# Fitting a minibinder to a mixed polar and nonpolar face of RuvC

How does a small protein cover a surface where exposed phenylalanines and leucines lie among acidic and basic side chains? Burying nonpolar groups is generally favorable, but polar groups that lose their water need new partners. This is the problem posed by a site on the crossover junction endodeoxyribonuclease RuvC from Alphaproteobacteria.

The target sequence: MKILGIDPGLRNMGWGMVVWKNNSFSYINDGFFFQNDELELGQKLLRIFDSLSLLIKETKPDLIGLEQTFVGSGNVSSLKLGMARGICILTAAKLGVKILEIQPKLVKKSITGSGVASKDQVKLMVKNILNIVPKSEDSSDALAVAMSIQSKTIGKLDNGEYSSKLDQAIANALEKEKVNMQK

The starting minibinder, 90 residues long: QLTEEEAKKLEEALKKIQSQPIKTKEEAKEVAKEIEELKVPGSFALEKDSKGNLYLSIVNPEPPEDEEEQKAGAKKFAEKFLKIASKILS

The predicted pose of the binder on its target:
């Protein structure tokens, strides 16, 4: 199963792609879409649509994972993030690719075992599980989404349980970190 | 395989290239040189703003397996970009 994760943003949108096979994740690629500040809002959204459409057509993911935004008191940042997310959902629908949303807390819990893990802890786990350096912080977050959405599709995260295979991958990554720190 | 420093430099270079407005064939030639120096082959899209500026979006930067393939792929990327951009700007 090829999974595309998206960390949405109007200026910076991270993406990450993995394969789930033989009860493990393999890295494919990661990157980001960038919309410079000089672009008008409609052109920023069009650039996201065109870029994501091209990426989906080239890579043909089986599933897209999209991180849910925090719904707060309606500040400008929340609105812009909602627009960016809306384009991702529209693009997936237009191209006939299944898209599922996942809460940031569940991403953290899936990757580290803790819903209150720091961003640095999540980044370290992504590096160790996939054995790569992500191209950006946004693409690192998107890789975390891609890995976490697999657990959601099997229903394990919805009932508060982790997949035993993901738990083993986390345990292996934690053991690697412990060995490195003893140096 | 990228180091942390290489990943940061790549991110900065990609953002710089994608921020440049392109109005003339001469400007497209300069962007093509920056693409070739990037040494990361990829797919791209070209889009105009309301002022007629052309902007490059680098979509799927996939480094090849060795340095010679990186250089050749980046050259092909730069040539394809320059051909299409020059046609639009003519």
């Amino acid at each position: 199963m090829k999974i595309l994760g998206i960390d949405p943003g109007l200026r910076n949108m991270g993406w990450g792609m993995v394969v789930w096979k033989n009860n493990s994740f393999s890295y494919i690629n990661d990157g980001f879409f960038f919309q410079n500040d000089e672009l008008e809002l409609g052109q920023k959204l069009l650039r996201i649509f065109d870029s994501l459409s091209l990426l989906i057509k080239e890579t043909k993911p089986d599933l897209i994972g999209l991180e849910q935004t925090f719904v707060g008191s309606g500040n400008v940042s929340s609105l812009k993030l909602g627009m960016a997310r809306g384009i991702c959902i529209l693009t997936a629908a237009k191209l006939g690719v299944k898209i599922l949303e996942i809460q940031p807390k569940l991403v953290k819990k899936s990757i580290t075992g803790s819903g209150v893990a720091s961003k640095d802890q999540v980044k370290l786990m992504v590096k160790n599980i996939l054995n790569i350096v992500p191209k950006s912080e946004d693409s690192s977050d998107a890789l975390a989404v891609a890995m976490s959405i697999q657990s959601k599709t099997i229903g394990k995260l919805d009932n508060g349980e982790y997949s035993s295979k993901l738990d083993q991958a986390i345990a292996n990554a934690l053991e690697k970190e412990k060995v490195n720190m003893q140096k | 395989q990228l180091t942390e420093e290489e990943a940061k430099k790549l991110e900065e270079a990609l953002k710089k290239i994608q921020s440049q407005p392109i109005k003339t064939k001469e400007e497209a030639k300069e962007v093509a040189k920056e693409i070739e120096e990037l040494k990361v082959p990829g797919s791209f899209a070209l889009e105009k703003d309301s002022k007629g500026n052309l902007y490059l979006s680098i979509v799927n930067p996939e480094p090849p397996e060795d340095e010679e393939e990186q250089k050749a792929g980046a050259k092909k990327f730069a040539e394809k970009f320059l051909k299409i951009a020059s046609k639009i700007l003519s």

All structures and outcomes here come from computational modelling of the interface, and none is measured in an experiment. Each variant is made from, and compared with, the best design so far, called the parent.

## The first helix

Q: What does E11P, in the binder's first helix, do to the complex?

A: It is predicted to destabilize the complex greatly. Proline still rests against target F32 and S136, as glutamate does, and binder S19 gains contact with target N36, so the contacts do not explain the loss. Proline may disturb the helix because it lacks an amide hydrogen, or the glutamate itself may matter.

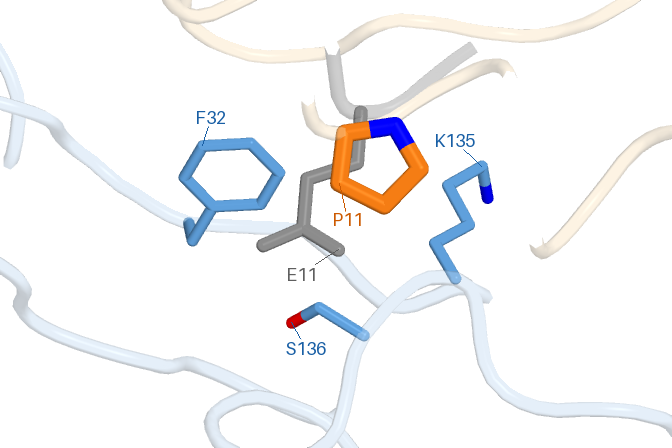
E11P beside target F32, K135 and S136, with the old side chain in gray, the new one in orange and target residues in blue. Dashes in these pictures mark polar contacts in a single prediction; the text counts only contacts that most of the models share.

Q: How do two small side chains in that helix fare, with E4S and E11A?

A: The variant comes out far behind in the prediction, with no reliable placement on the target. In the parent, binder E4 forms a salt bridge with target K127 and lies against target V133. Shortening both glutamates plausibly removes anchors for the helix, though their shares cannot be separated.

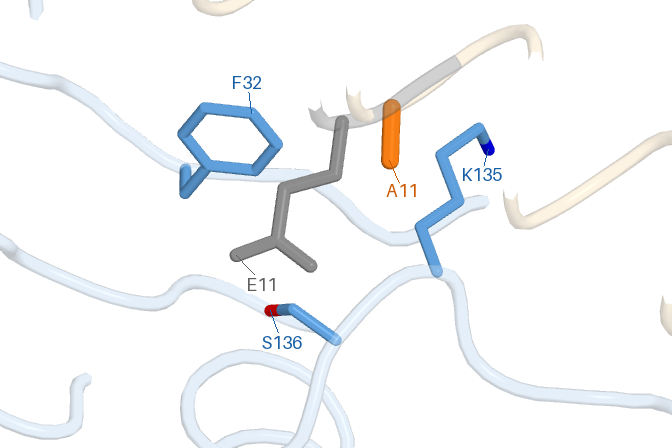
E11A with target F32, K135 and S136.

## The strands and their surroundings

Q: What follows from adding a hydroxyl to the binder's first strand with F44Y?

A: The modelled interface deteriorates. Either ring only grazes target L54, so the contacts offer no explanation.

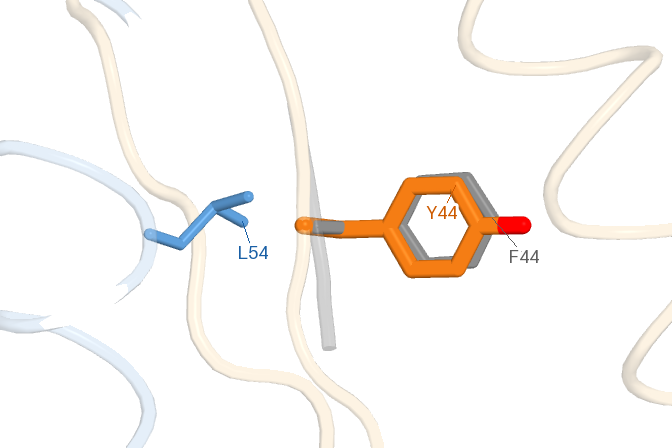
F44Y next to target L54.

Q: Where does the binder stand with A7E in the first helix and I58V in the second strand?

A: The pair is predicted to weaken binding sharply, and no dependable bound arrangement emerges. In the parent, binder A7 only brushes target V133, P134 and K135, and binder I58 hardly reaches target F32. A larger, charged side chain may fit poorly at position 7, or the binder's own packing may suffer.

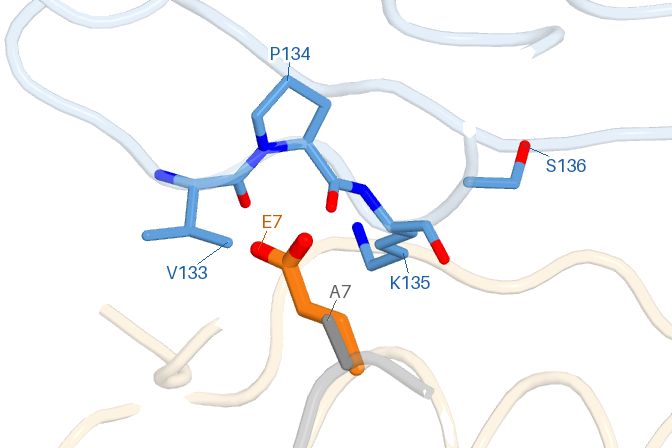
A7E, laid onto the parent's pose, with target V133, P134, K135 and S136.

Q: What about a more positive binder, with S43K in the first strand and E62V in a loop?

A: The modelled interface deteriorates severely. Binder position 43 trades a hydrogen bond to target E58 for packing against target L54, while position 62 stays at the fringe of target N29. Elsewhere, binder E47 gains a salt bridge to target R47, but binder D49 approaches the like-charged target E38 and binder V59 loses target L55. These wider shifts may cost more than they return.

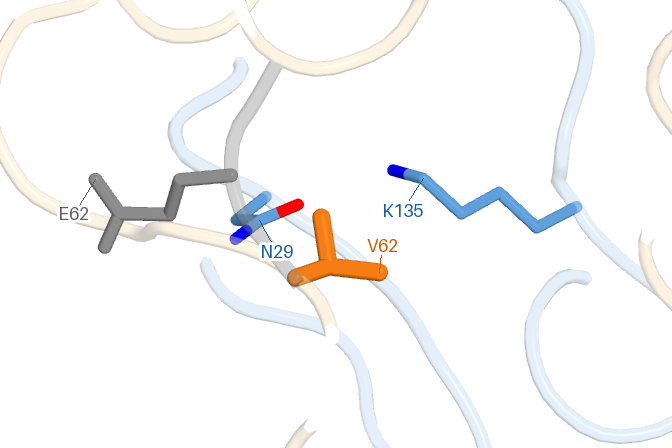
E62V near target N29 and K135.

Q: How does S50K, in a binder loop, perform together with S57V in the second strand?

A: This variant comes out behind in the prediction. Lysine replaces a hydrogen bond to target E40 with a salt bridge, while valine touches target R47 without the hydrogen bond that serine makes. One reading is that an exposed salt bridge cannot repay depriving the arginine of a partner.

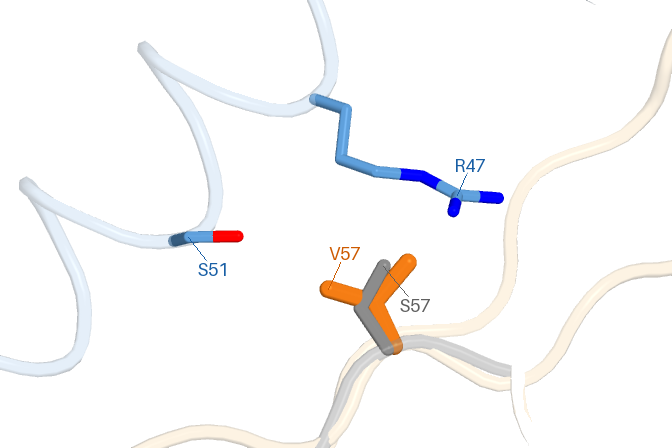
S57V with target R47 and S51.

Q: What happens when E47T puts a shorter, neutral side chain on the first strand?

A: The substitution is predicted to stabilize the complex, and this variant becomes the parent. Glutamate lies against target R47 but also brings its negative charge close to target D50. Threonine keeps the arginine contact without that repulsion, which probably explains the gain. Its branched shape also suits a strand.

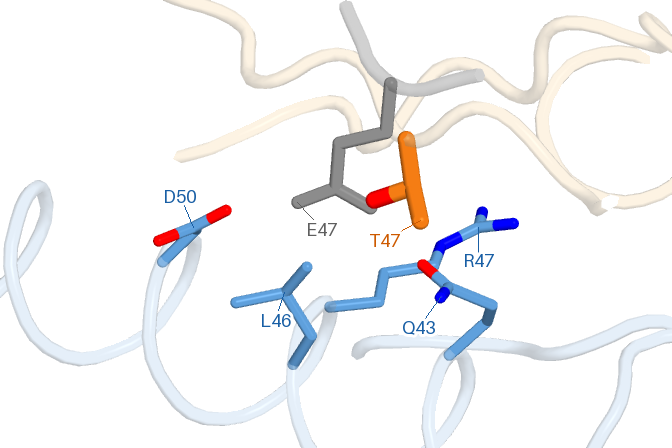
E47T among target Q43, L46, R47 and D50.

Q: With T47 carried forward, what comes of S19G in the first helix and A45V in the first strand?

A: The modelled interface improves, and both substitutions pass into the parent. Alanine contacts only target D50, whereas valine also reaches target L54. Glycine gives up packing against target F34 but keeps the backbone hydrogen bond to target N36, which in turn loses its contact with binder Y55. The added nonpolar contact is a plausible source of the gain, although neither substitution is tested alone.

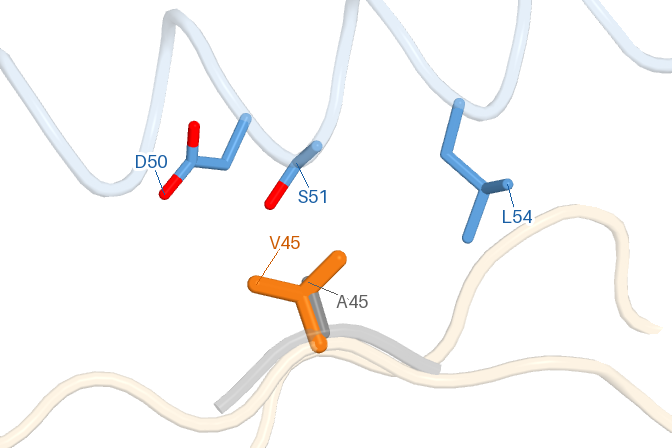
A45V facing target D50, S51 and L54.

## The loops and the region around target R47

Q: Do the loop substitutions L2M and E62P change the picture?

A: The prediction is essentially unchanged, so the parent stays. Both positions only skim the target before and after. Binder P63 gains contact with target N29 while binder L10 loses target K135, possibly an even trade.

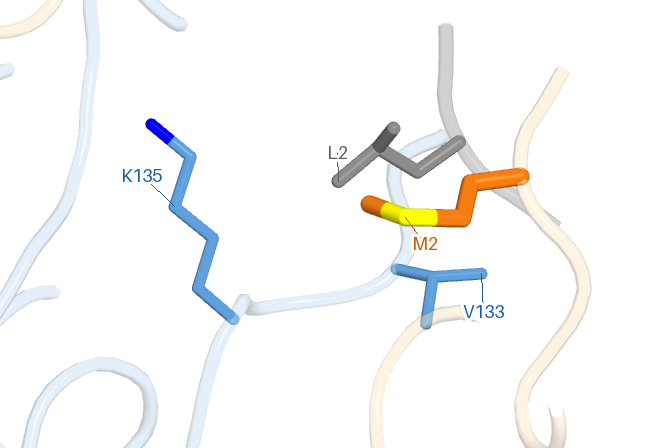
L2M near target V133 and K135.

Q: What is the effect of larger side chains, Q18R in the first helix and S57Y in the second strand?

A: Together they are predicted to destabilize the complex severely, leaving the binder's position uncertain. In the parent, binder Q18 hydrogen-bonds to the backbone of target F32, lies against target F34 and uses its own backbone to bond to target R47. Binder S57 hydrogen-bonds to target R47 and S51. Bulkier residues probably crowd this network, and the new arginine would add positive charge near the target's own.

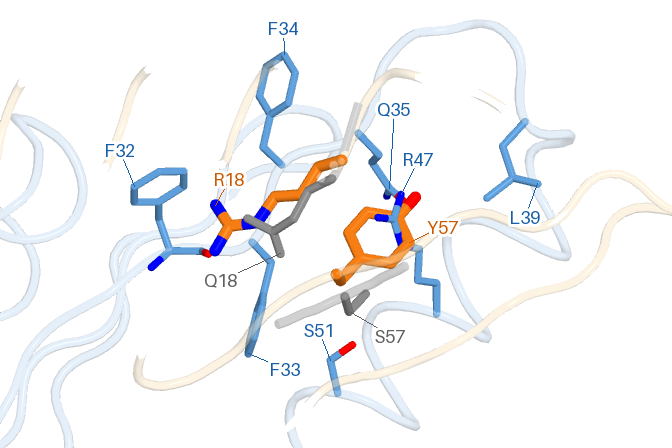
Q18R and S57Y, laid onto the parent's pose, with target F32, F34, R47 and S51.

Q: How does the second strand respond to L56E with I58Y?

A: The pair is predicted to weaken binding. Binder position 56 keeps its backbone hydrogen bond to target R47, and position 58 still scarcely meets target F33. New contacts appear elsewhere, but binder S57 loses its hydrogen bond to target R47. That bond also disappears in the S57V variant, which suggests that it matters.

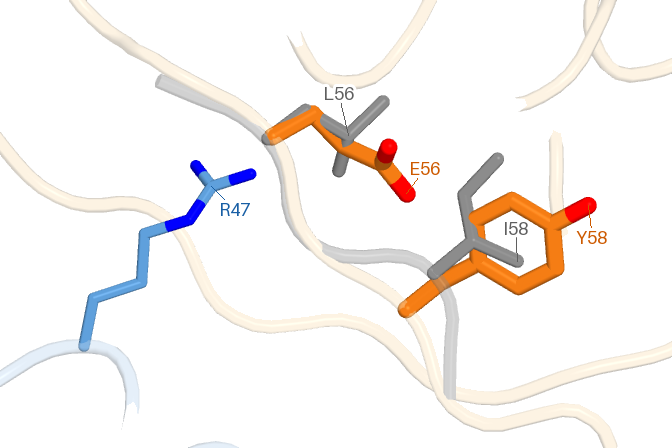
L56E and I58Y with target R47.

Q: What does a larger ring on that strand, Y55W, bring?

A: It comes out level in the prediction and is not kept. Tyrosine contacts target L39, while tryptophan also covers target N36 and E38, and binder T47 now meets target Q43. Extra contact with these polar residues seems to add little.

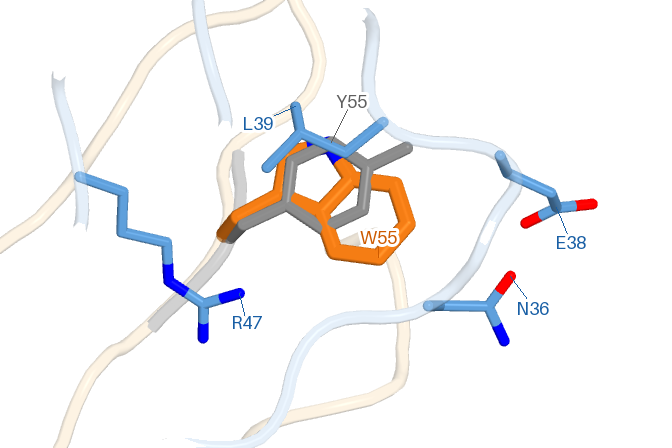
Y55W beside target N36, E38, L39 and R47.

Q: And L56I in the second strand, paired with P61A in the following loop?

A: The modelled interface is about as good as before, and the parent is retained. The hydrogen bond from binder position 56 to target R47 survives, as it uses the backbone. Alanine loses proline's backbone bond to target N29, perhaps offset by new packing of binder L2 on target K135 and binder V59 on target F33.

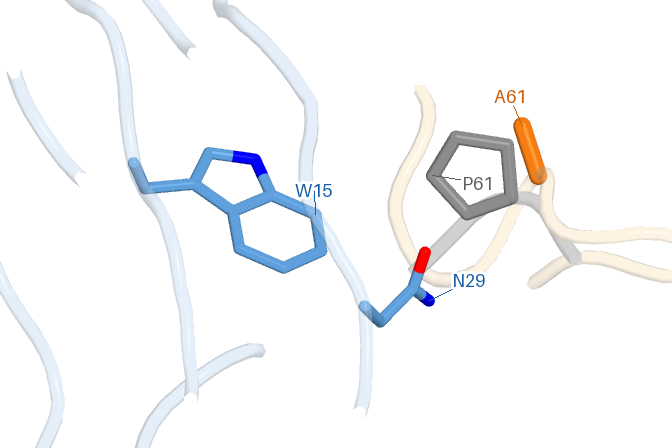
P61A with target W15 and N29.

## The aromatic patch and the target helix

Q: What results from Q18V in the first helix together with D49Y in the first strand?

A: The variant falls far behind in the prediction, without a trustworthy docked structure. In the parent, binder D49 only grazes target L39 and E40, whereas binder Q18 sits against target F34 and bonds to the backbone of target F32, which a valine side chain cannot do. Both variants that replace Q18 fare very poorly, which points to the glutamine, but each carries a second substitution.

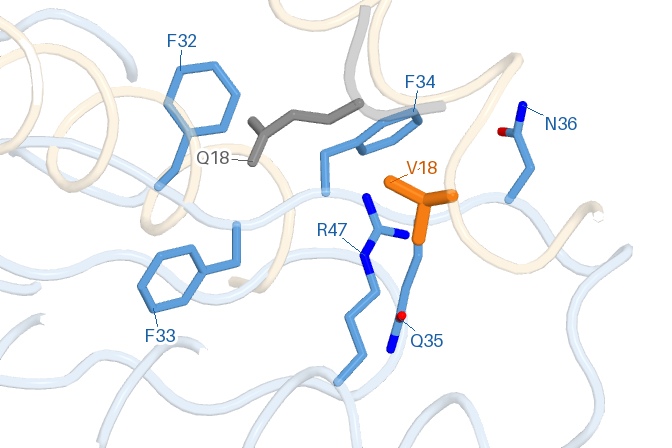
Q18V, laid onto the parent's pose, with target F32, F34, N36 and R47.

Q: How do large aromatics on both strands, V45Y and Y55W, work out?

A: They are predicted to destabilize the complex. Tyrosine gains a hydrogen bond to target D50 but loses valine's contact with target L54. Tryptophan lies against target N36 and L39, and binder S50 loses its backbone bond to target E40. Since Y55W alone is neutral, V45Y is the likely cause, perhaps through the lost nonpolar packing.

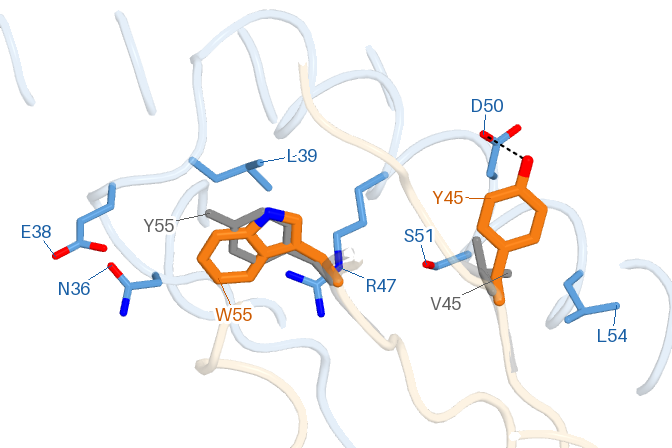
V45Y and Y55W with target N36, L39, D50 and L54.

Q: What does one more methyl group on the first strand do, with S43T?

A: Predicted binding stays about the same, and the parent stands. Threonine rests against target E58 instead of hydrogen-bonding to it. That bond therefore looks dispensable, and its loss alone is unlikely to explain the S43K variant.

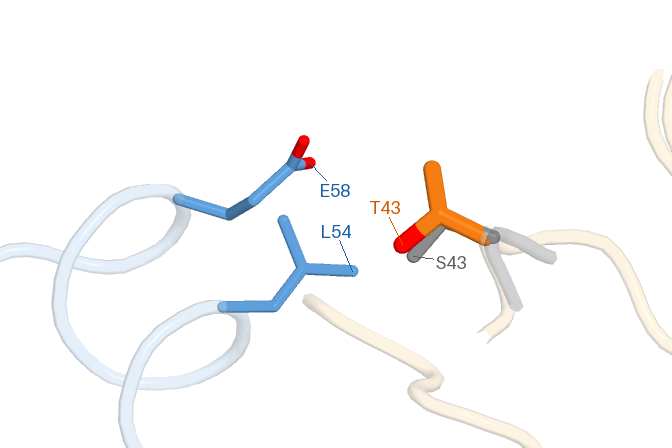
S43T with target L54 and E58.

## The whole interface

The best design carries S19G, A45V and E47T, and comes out far ahead of the start in the prediction, with a confidently modelled interface.

Its sequence: QLTEEEAKKLEEALKKIQGQPIKTKEEAKEVAKEIEELKVPGSFVLTKDSKGNLYLSIVNPEPPEDEEEQKAGAKKFAEKFLKIASKILS

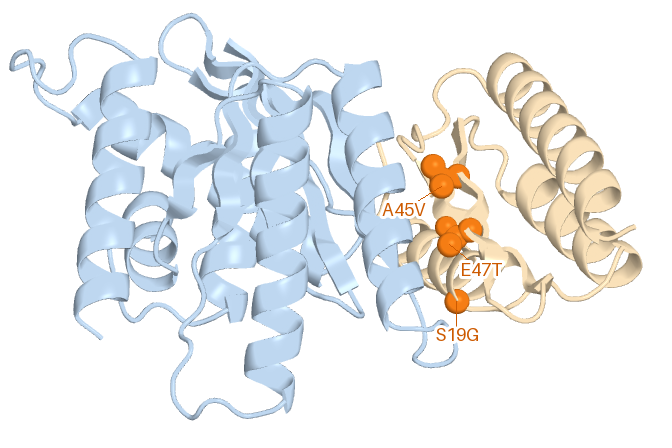
The final complex, with the target in pale blue, the binder in pale orange and the side chains that differ from the start as orange spheres.

The predictions favor a first helix that lays binder E11, L14, K15 and Q18 over target F32 and F34, with binder E4 paired to target K127. Glutamine appears to suit position 18 because it offers both packing and hydrogen bonding.

On the binder's strands, they favor a neutral threonine at 47 near target R47 and D50, and probably a compact nonpolar residue at 45, which joins V59 against target L54. A small hydroxyl at binder position 57 and the backbones of positions 18 and 56 give target R47 its hydrogen-bond partners. Conservative changes at binder positions 43, 55 and 56 are tolerated without predicted gain.

The predictions disfavor proline at binder position 11, tyrosine at 44 and an acid close to target D50. With less certainty, since these substitutions come in pairs, they also argue against a bulky ring at 45, trimming the helix's anchoring glutamates, and replacing binder Q18 or S57.